The target is a cupredoxin domain-containing protein from Sphaerotilaceae.

Target sequence: MRRPVSWRRAAALLTLLMAPLGACRAELPGALLVLQNGRISPAQLELPAGQRLKLRLQNKGPGPIEFENLDLRIEKVLAEGGESFVVLAPMRPGRYRFVDEFHPDTGVFDLVIR

Starting nanobody, numbered sequentially along its chain: QVQLVESGGGLVQPGGSLRLSCAASGFTISGYHIGWFRQDPGKEREFVAALYDNKGIRAYADSVKGRFTISRDNAKNTLYLQMNNPKPEDTAVYYCARANRGSPIVLPSYFDYWGQGTQVTVSS

The two are predicted to dock like this:
Amino acid sequence: MRRPVSWRRAAALLTLLMAPLGACRAELPGALLVLQNGRISPAQLELPAGQRLKLRLQNKGPGPIEFENLDLRIEKVLAEGGESFVVLAPMRPGRYRFVDEFHPDTGVFDLVIR
Amino acid sequence: QVQLVESGGGLVQPGGSLRLSCAASGFTISGYHIGWFRQDPGKEREFVAALYDNKGIRAYADSVKGRFTISRDNAKNTLYLQMNNPKPEDTAVYYCARANRGSPIVLPSYFDYWGQGTQVTVSS
């Protein structure tokens, strides 16, 4: 006897804000590194000298990571699910190795500048 | 209509070479992150290599770095994978794929268009 008479409520006609977002291009503003299961993917990036690079880091676990290159003074510690980034100035041609210090046997990433 | 068509697969001997092609239509290849994945039966697709849009950045899986080279020909709207010194573990179906914008290029779930695949078999 206390139930509402109408069980059917029309879904509210919400005006969807169809604002066009200007960033419809599938563009990566840098490079993304996924750290997962003690590995870094991609394991190598190769690019011409003279470019800046933003390396985004996503730690998908399990456990923490420490993304490190001591010669470049880079050390990022991330808990599982953590995200961060580093911005690299243009570098001289060469091979720059980064290691996940929590998984040093497998967690290797090489940056090759040509 | 976006399409990706792989070709150039086949049988190759260890230490030889093979070049895969991916002809793209319905979009301009240089405007997107595009790459190669591979799959063994019963397993998940594995990242192989990718080329970033317009940036000259090439990305490689650990298993193929130093042996495979990704490239493109903008005039032909075609992506390539040069497979040098192939090993038996490189035997797989190879797929060309285009990523969504801003996506991690190593995760298959972030790719919205896929080719039908081409078989590569490396004899042992």
């Amino acid at each position: 006897m206390r139930r509402p008479v109408s069980w059917r409520r029309a879904a509210a006609l919400l005006t969807l804000l169809m604002a066009p977002l200007g960033a419809c291009r599938a563009e990566l503003p840098g490079a993304l590194l996924v750290l997962q299961n003690g590995r870094i993917s991609p394991a190598q990036l190769e690019l011409p000298a003279g470019q800046r690079l933003k390396l985004r880091l996503q730690n998908k676990g399990p456990g923490p990571i420490e993304f490190e290159n001591l010669d470049l003074r880079i050390e990022k510690v991330l808990a599982e699910g953590g995200e961060s980034f580093v911005v690299l100035a243009p570098m001289r041609p060469g091979r720059y190795r980064f290691v996940d210090e929590f998984h040093p046997d497998t967690g290797v990433f090489d940056l090759v500048i040509r | 209509q976006v399409q990706l068509v792989e070709s150039g697969g086949g049988l190759v001997q260890p230490g030889g070479s093979l070049r895969l092609s991916c002809a793209a239509s319905g979009f301009t290849i240089s405007g997107y992150h595009i790459g190669w994945f591979r799959q063994d039966p019963g397993k998940e697709r594995e990242f192989v290599a990718a080329l970033y849009d317009n940036k000259g950045i090439r990305a490689y899986a650990d298993s193929v770095k130093g042996r495979f080279t990704i490239s493109r020909d903008n005039a032909k709207n075609t992506l390539y994978l040069q497979m040098n010194n192939p090993k038996p573990e490189d035997t797989a179906v190879y797929y060309c794929a285009r990523a969504n914008r801003g996506s991690p290029i190593v995760l298959p779930s972030y790719f919205d268009y896929w080719g039908q695949g081409t078989q590569v078999t490396v004899s042992s």

All structures and binding effects here are predictions from computer models, not measurements.

## Candidate 1

Would a binder with Asp53Asn, Ala59Val and Pro104Tyr outcompete the starting design? No, it would plausibly lose by a wide margin.

In the starting binder, Ala59 in CDR2 rests against target Pro42, Pro104 in CDR3 lies against target Leu32, and Asp53 has no steady partner. The variant finds no reliable docked position. Larger side chains at 59 and 104 may crowd the interface, but no single change can be blamed.

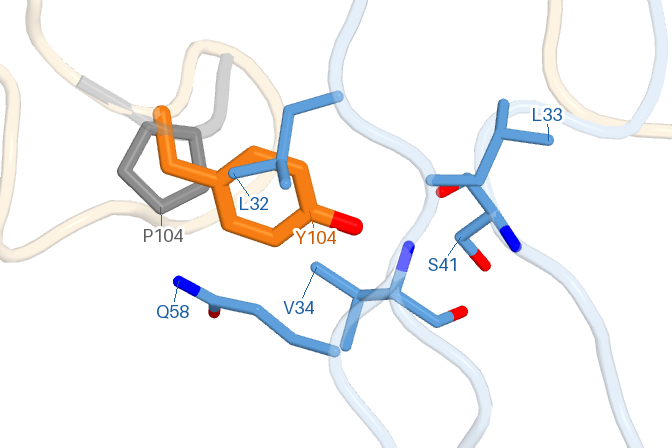
Pro104Tyr is overlaid on the earlier pose near target Leu32 and Val34, with the old side chain gray, the new one orange and target residues blue. Here and below, any dashes link polar atoms that lie close in one sampled model; a bond that most other predictions lack is treated as absent in the text.

## Candidate 2

Do Gly31Phe, Tyr32Met and Ile57Tyr damage binding? They do; predicted binding suffers badly.

Binder positions 31 and 32, in CDR1, have no lasting hold on the target, whereas Ile57 in CDR2 makes a hydrophobic contact with target Leu47. The variant's placement is uncertain. Tyrosine may be too bulky there, or the CDR1 changes may reshape their loop.

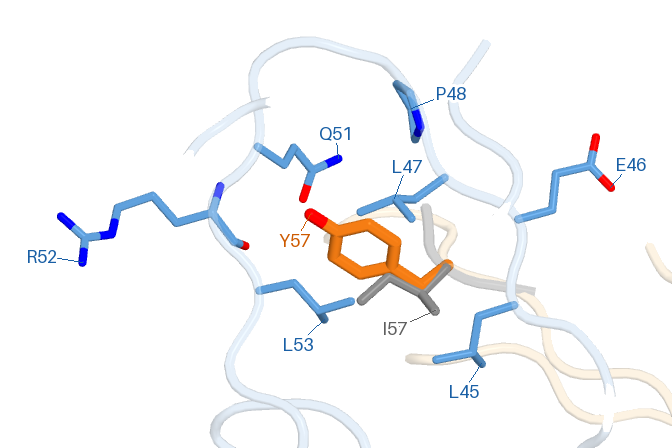
Ile57Tyr is overlaid on the earlier pose beside target Leu45, Leu47 and Leu53.

## Candidate 3

Is a variant with Lys55Asp, Ile57Leu and Val106His worth synthesizing for tighter binding? No, it is predicted to bind far worse.

All three binder positions touch the target: the Lys55 backbone hydrogen-bonds to Gln51, Ile57 meets Leu47, and Val106 in CDR3 covers Ser41 and Pro42. No convincing complex emerges. Altered branching at 57 and a polar ring at 106 could each spoil a nonpolar fit.

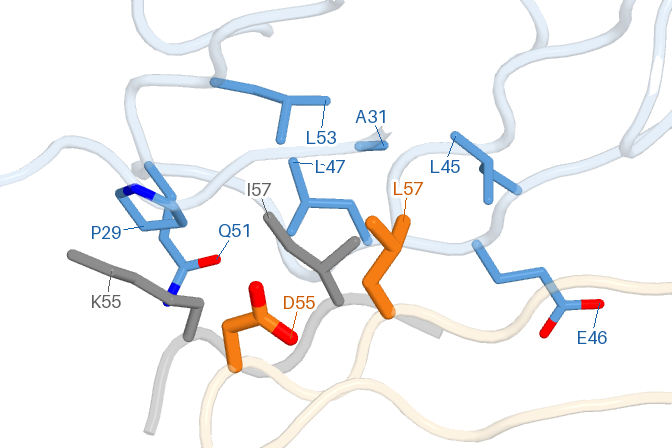
Ile57Leu and Lys55Asp are shown with target Pro29, Leu47 and Gln51.

## Candidate 4

With Asp53Lys, Ile57His and Ala99Val, is the binder expected to keep, gain or lose binding? It is likely to lose a great deal.

The binder does not settle into a dependable pose. Of the original residues, only Ile57 has a steady contact, and histidine seems a poorer partner for target Leu47. The charge reversal at 53 or added bulk at 99, in CDR3, could also matter.

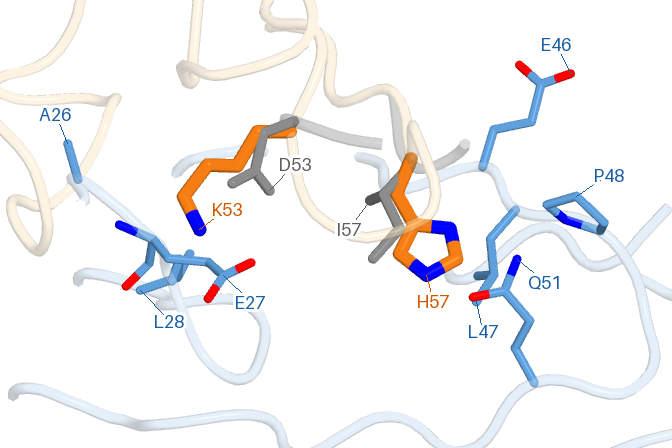
Ile57His and Asp53Lys are overlaid on the earlier pose near target Glu27, Leu47 and Gln51.

## Candidate 5

Would Lys55Arg, Ala59Thr and Arg101Gln let the binder outcompete the starting design? No, it would plausibly fall far behind.

Binder Lys55 bonds to target Gln51 through its backbone, which arginine shares, and Arg101 in CDR3 only grazes target Ala23. The variant has no trustworthy pose. Threonine's branched, polar side chain may fit target Pro42 less well than alanine's methyl group, though this is not tested alone.

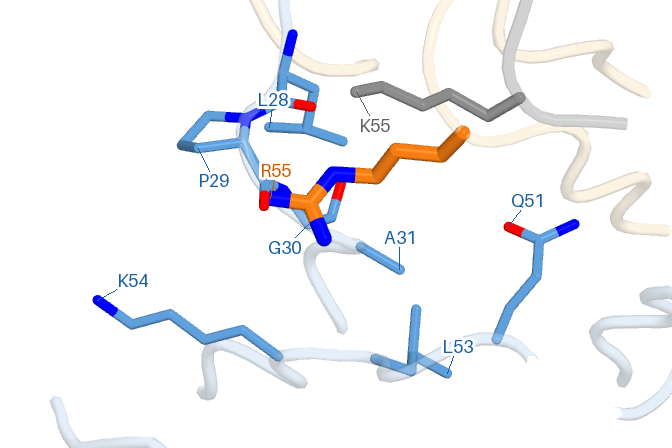
Lys55Arg is overlaid on the earlier pose near target Pro29, Gln51 and Lys54.

## Candidate 6

Does Ser103Asp damage binding? It doesn't; predicted binding improves.

Binder Ser103 in CDR3 has no regular partner. Aspartate lies against target Arg56 and forms a salt bridge with it, pairing opposite charges. This is the only change, so the gain belongs to it, probably through that bridge. It is carried forward in the best design so far.

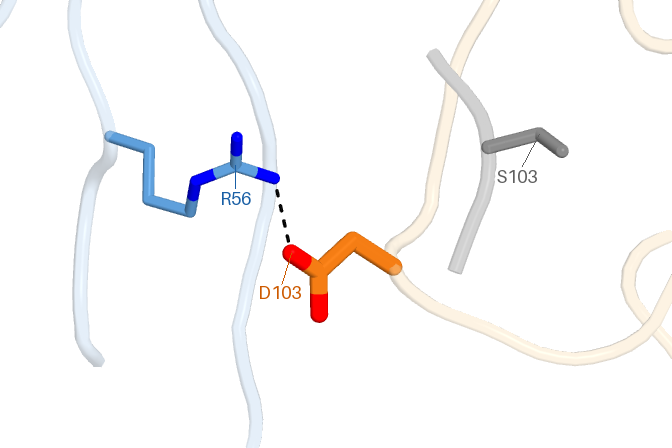
Ser103Asp is shown with target Arg56, the old binder overlaid on the new pose.

## Candidate 7

Is a variant with Ile57Met and Asp103Ala worth making for tighter binding? No, it is expected to bind much more weakly.

Flexible methionine extends the binder's contact from target Leu47 to Leu45 and Leu53 as well. Alanine, however, gives up the salt bridge to target Arg56 and touches nothing steadily. Losing the bridge probably contributes, but methionine could carry its own cost: more contacts need not mean a better fit.

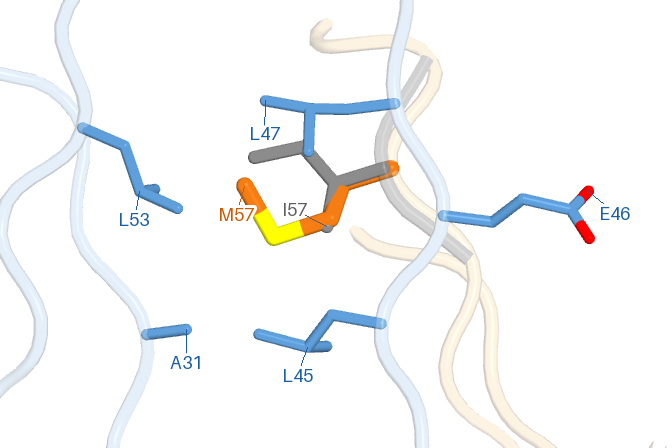
Ile57Met is shown among target Leu45, Leu47 and Leu53.

## Candidate 8

Should we expect Pro104Trp and Val106Lys to keep, gain or lose binding? A large loss is likely.

In the best design so far, binder Pro104 lies against target Gly30 and Ala31 and shares a backbone hydrogen bond with Leu32. Binder Val106 covers target Ser41 and Pro42. The variant cannot be placed with confidence, perhaps because a large ring and a long, charged side chain replace compact nonpolar residues.

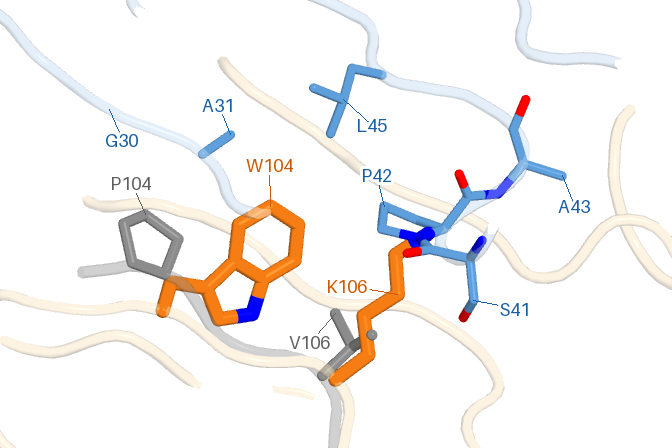
Val106Lys and Pro104Trp are overlaid on the earlier pose near target Gly30, Ala31, Ser41 and Pro42.

## Candidate 9

Would a binder with Ile57Val and Ala59Tyr outcompete the best design so far? No, it would plausibly lose heavily.

No reliable pose remains. Valine shortens the binder's reach toward target Leu47, while tyrosine puts a ring where a methyl group meets target Pro42. The pair may leave a gap at one site and crowd the other.

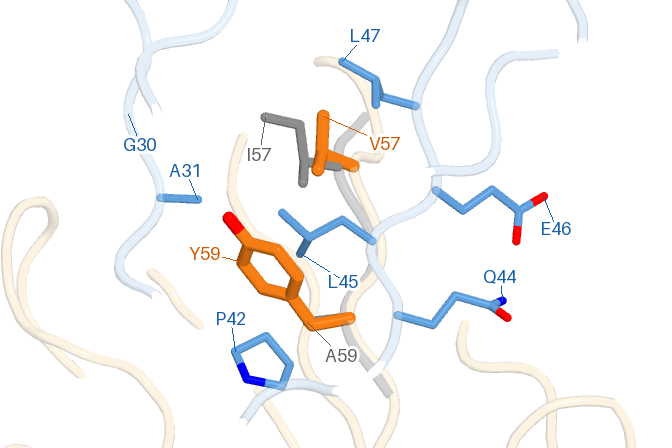
Ala59Tyr and Ile57Val are overlaid on the earlier pose beside target Pro42, Leu45 and Leu47.

## Candidate 10

Do Lys55Gly and Gly102Asp harm binding? They don't; the predicted binding is better.

Binder position 55 loses its contact with target Pro29 but keeps the backbone hydrogen bond to Gln51, which needs no side chain. Target Leu45 now meets binder Ile57 instead of Tyr52. Position 102, in CDR3, has no steady partner before or after. Glycine may let CDR2 settle more comfortably, but the contacts do not say which change helps. Both are carried forward.

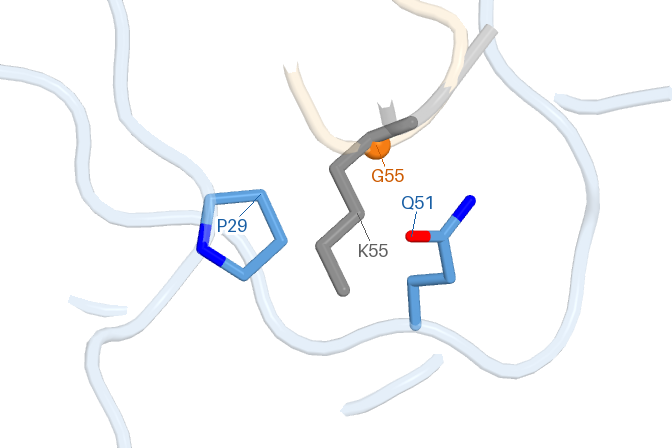
Lys55Gly is shown with target Pro29 and Gln51.

## Candidate 11

Are Arg58His and Ala59Val worth synthesizing for a tighter hold? No, binding is predicted to be far weaker.

Binder Arg58 in CDR2 pairs backbone to backbone with Glu46, on a target strand, and binder Ala59 touches target Pro42. The variant docks without any certainty. Histidine could in principle make the same backbone bond, so valine crowding this close approach is one possible, unproven explanation.

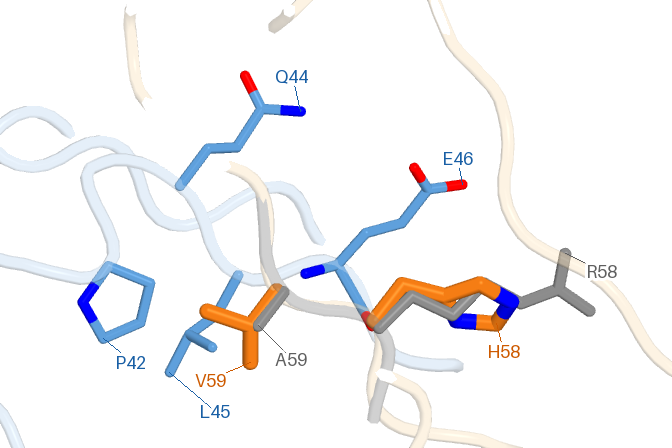
Arg58His and Ala59Val are overlaid on the earlier pose along target Pro42, Gln44 and Glu46.

## Candidate 12

With Gly31Asp, Pro104Met and Leu107Glu, will the modelled binder keep, gain or lose binding? It is likely to keep about the same strength.

The pose shifts. Where binder Pro104 now only brushes target Leu32, methionine makes a backbone hydrogen bond with it and lies against Pro29, Gly30 and Ala31. Binder position 107, previously unpaired, forms a salt bridge with target Lys60; position 31 remains unengaged.

Meanwhile, binder Gly55 loses target Gln51, and binder Ile57 leaves target Leu45 and Leu47. Gains in CDR3 seem to offset losses in CDR2, and the changes are not kept.

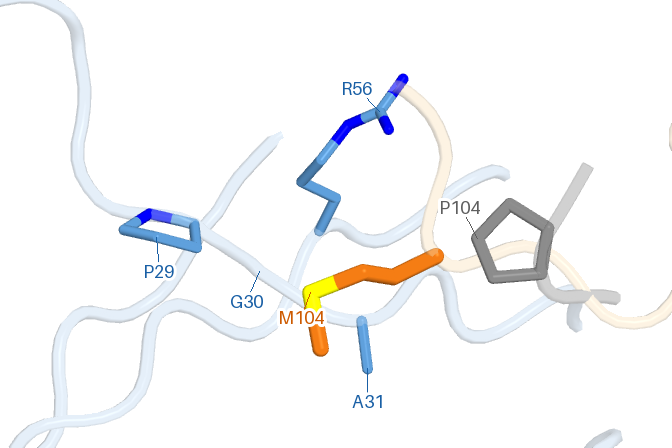
Pro104Met is shown with target Pro29, Gly30, Ala31 and Arg56.

## Candidate 13

Would Gly56Asp and Ala59Gly beat the best design so far? No, the variant would plausibly be much weaker.

Binder Gly56 in CDR2 skims target Glu46, Leu47 and Pro48, so aspartate may bring like charges together. Glycine at 59 removes the methyl group facing target Pro42. Either could explain why no dependable pose is found.

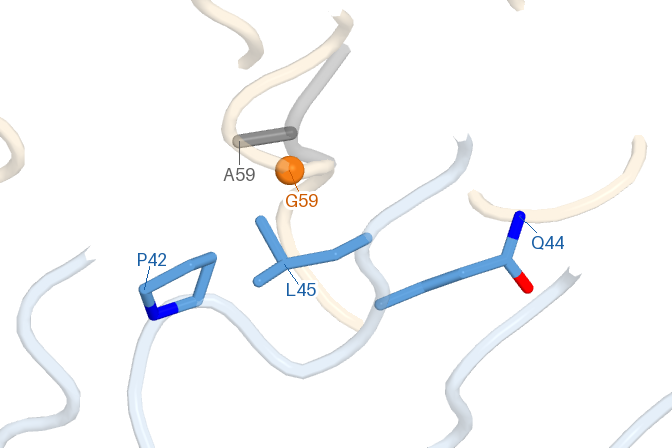
Ala59Gly is overlaid on the earlier pose near target Pro42, Gln44 and Leu45.

## Candidate 14

Do Tyr52Arg and Gly56Glu damage binding? They do; predicted binding suffers.

In the binder's CDR2, position 52 trades packing on target Ala31 for a hydrogen bond to the Gly30 backbone. Glu56 meets target Pro48 and hydrogen-bonds to Gln51, while binder Gly55 loses its own bond to Gln51. Binder Val106 also reaches target Val34. The new contacts apparently do not repay the lost aromatic packing and backbone bond.

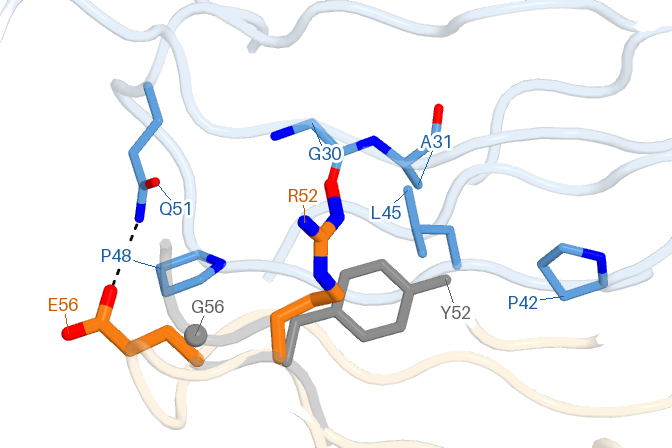
Gly56Glu and Tyr52Arg are shown with target Gly30, Ala31, Pro48 and Gln51.

## Candidate 15

Is a variant with Tyr52Trp and Gly55Asn worth making for tighter binding? No, it is predicted to bind much worse.

Binder Asn55 keeps the backbone bond to target Gln51. Tryptophan, though, loses tyrosine's contact with target Ala31 and only grazes Leu45, which binder Ile57 no longer packs against. The larger ring may unsettle this hydrophobic patch, although losing glycine's flexibility could also contribute.

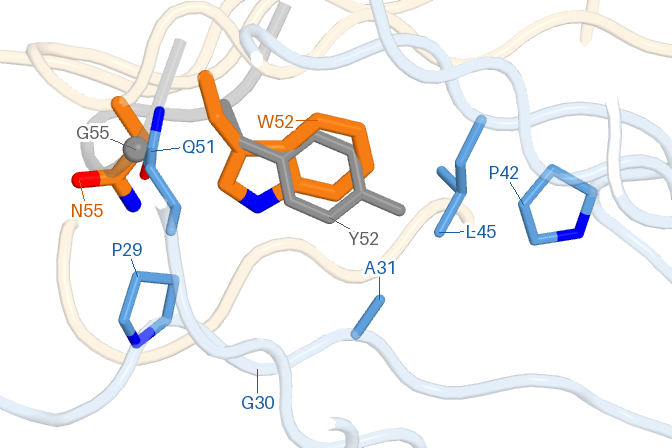
Gly55Asn and Tyr52Trp are shown with target Ala31, Leu45 and Gln51.

## Candidate 16

Are Gly56Asn, Pro104Met and Leu107Glu expected to keep, gain or lose binding? They are likely to gain it.

Binder Asn56 turns a glancing touch into packing against target Pro48, without adding charge near Glu46. Met104, like proline, only brushes target Leu32, and position 107 has no steady partner before or after. Candidate 12 shares both CDR3 changes without gaining, which points toward Asn56, but its Gly31Asp and shifted pose blur the comparison. All three changes are carried forward.

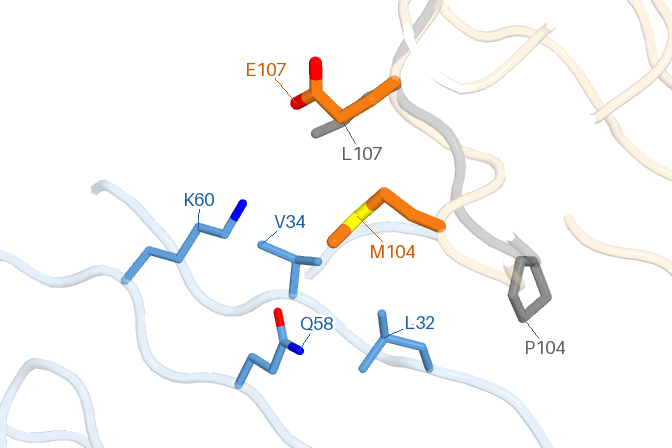
Pro104Met and Leu107Glu are shown near target Leu32, Val34 and Lys60, the old binder overlaid on the new pose.

## Candidate 17

Would Val106Tyr outcompete the best design so far? No, it would plausibly lose.

Binder Val106 rests on target Pro42; tyrosine leaves it for Val34 and Ser41. This lone change suggests that a compact side chain on the proline ring is worth more than a longer reach. Valine stays.

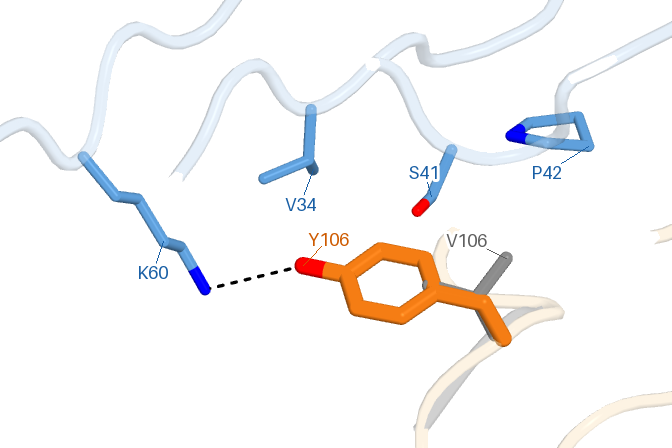
Val106Tyr is shown with target Val34, Ser41 and Pro42.

## What the predictions favor

The best design overall is candidate 16, with a confidently modelled interface and far better predicted binding than the start. It carries Lys55Gly, Gly56Asn, Gly102Asp, Ser103Asp, Pro104Met and Leu107Glu.

Final sequence: QVQLVESGGGLVQPGGSLRLSCAASGFTISGYHIGWFRQDPGKEREFVAALYDNGNIRAYADSVKGRFTISRDNAKNTLYLQMNNPKPEDTAVYYCARANRDDMIVEPSYFDYWGQGTQVTVSS

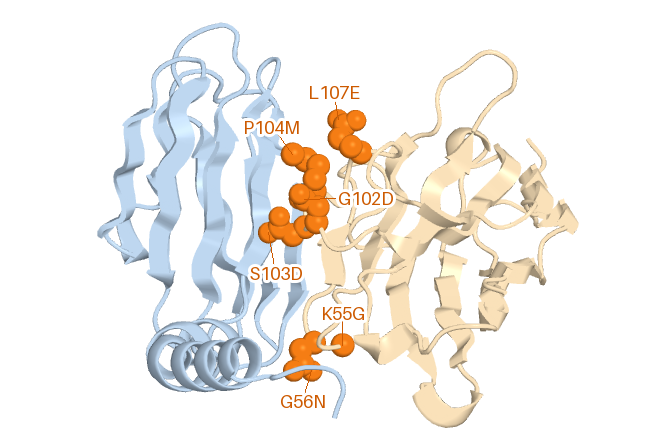
The final complex shows the target in pale blue and the binder in pale orange, with side chains that differ from the start as orange spheres.

The predictions favor a binder that follows the target's strand, with the backbones of Arg58 and framework Tyr60 bonding to target Ala43, Gln44 and Glu46. Nonpolar side chains surround target Pro42: framework Phe47, small Ala59 and compact Val106. Binder Ile57 meets target Leu47, and neutral Asn56 meets target Pro48.

Two salt bridges complete the interface, binder Lys65 to target Asp110 and binder Asp103 to target Arg56. An acid at 103 is the only improvement shown by a single change.

The models discourage larger side chains at binder position 106 and, less certainly because these changes always come with others, replacing Tyr52, Ile57 or Ala59, or putting an acid at 56.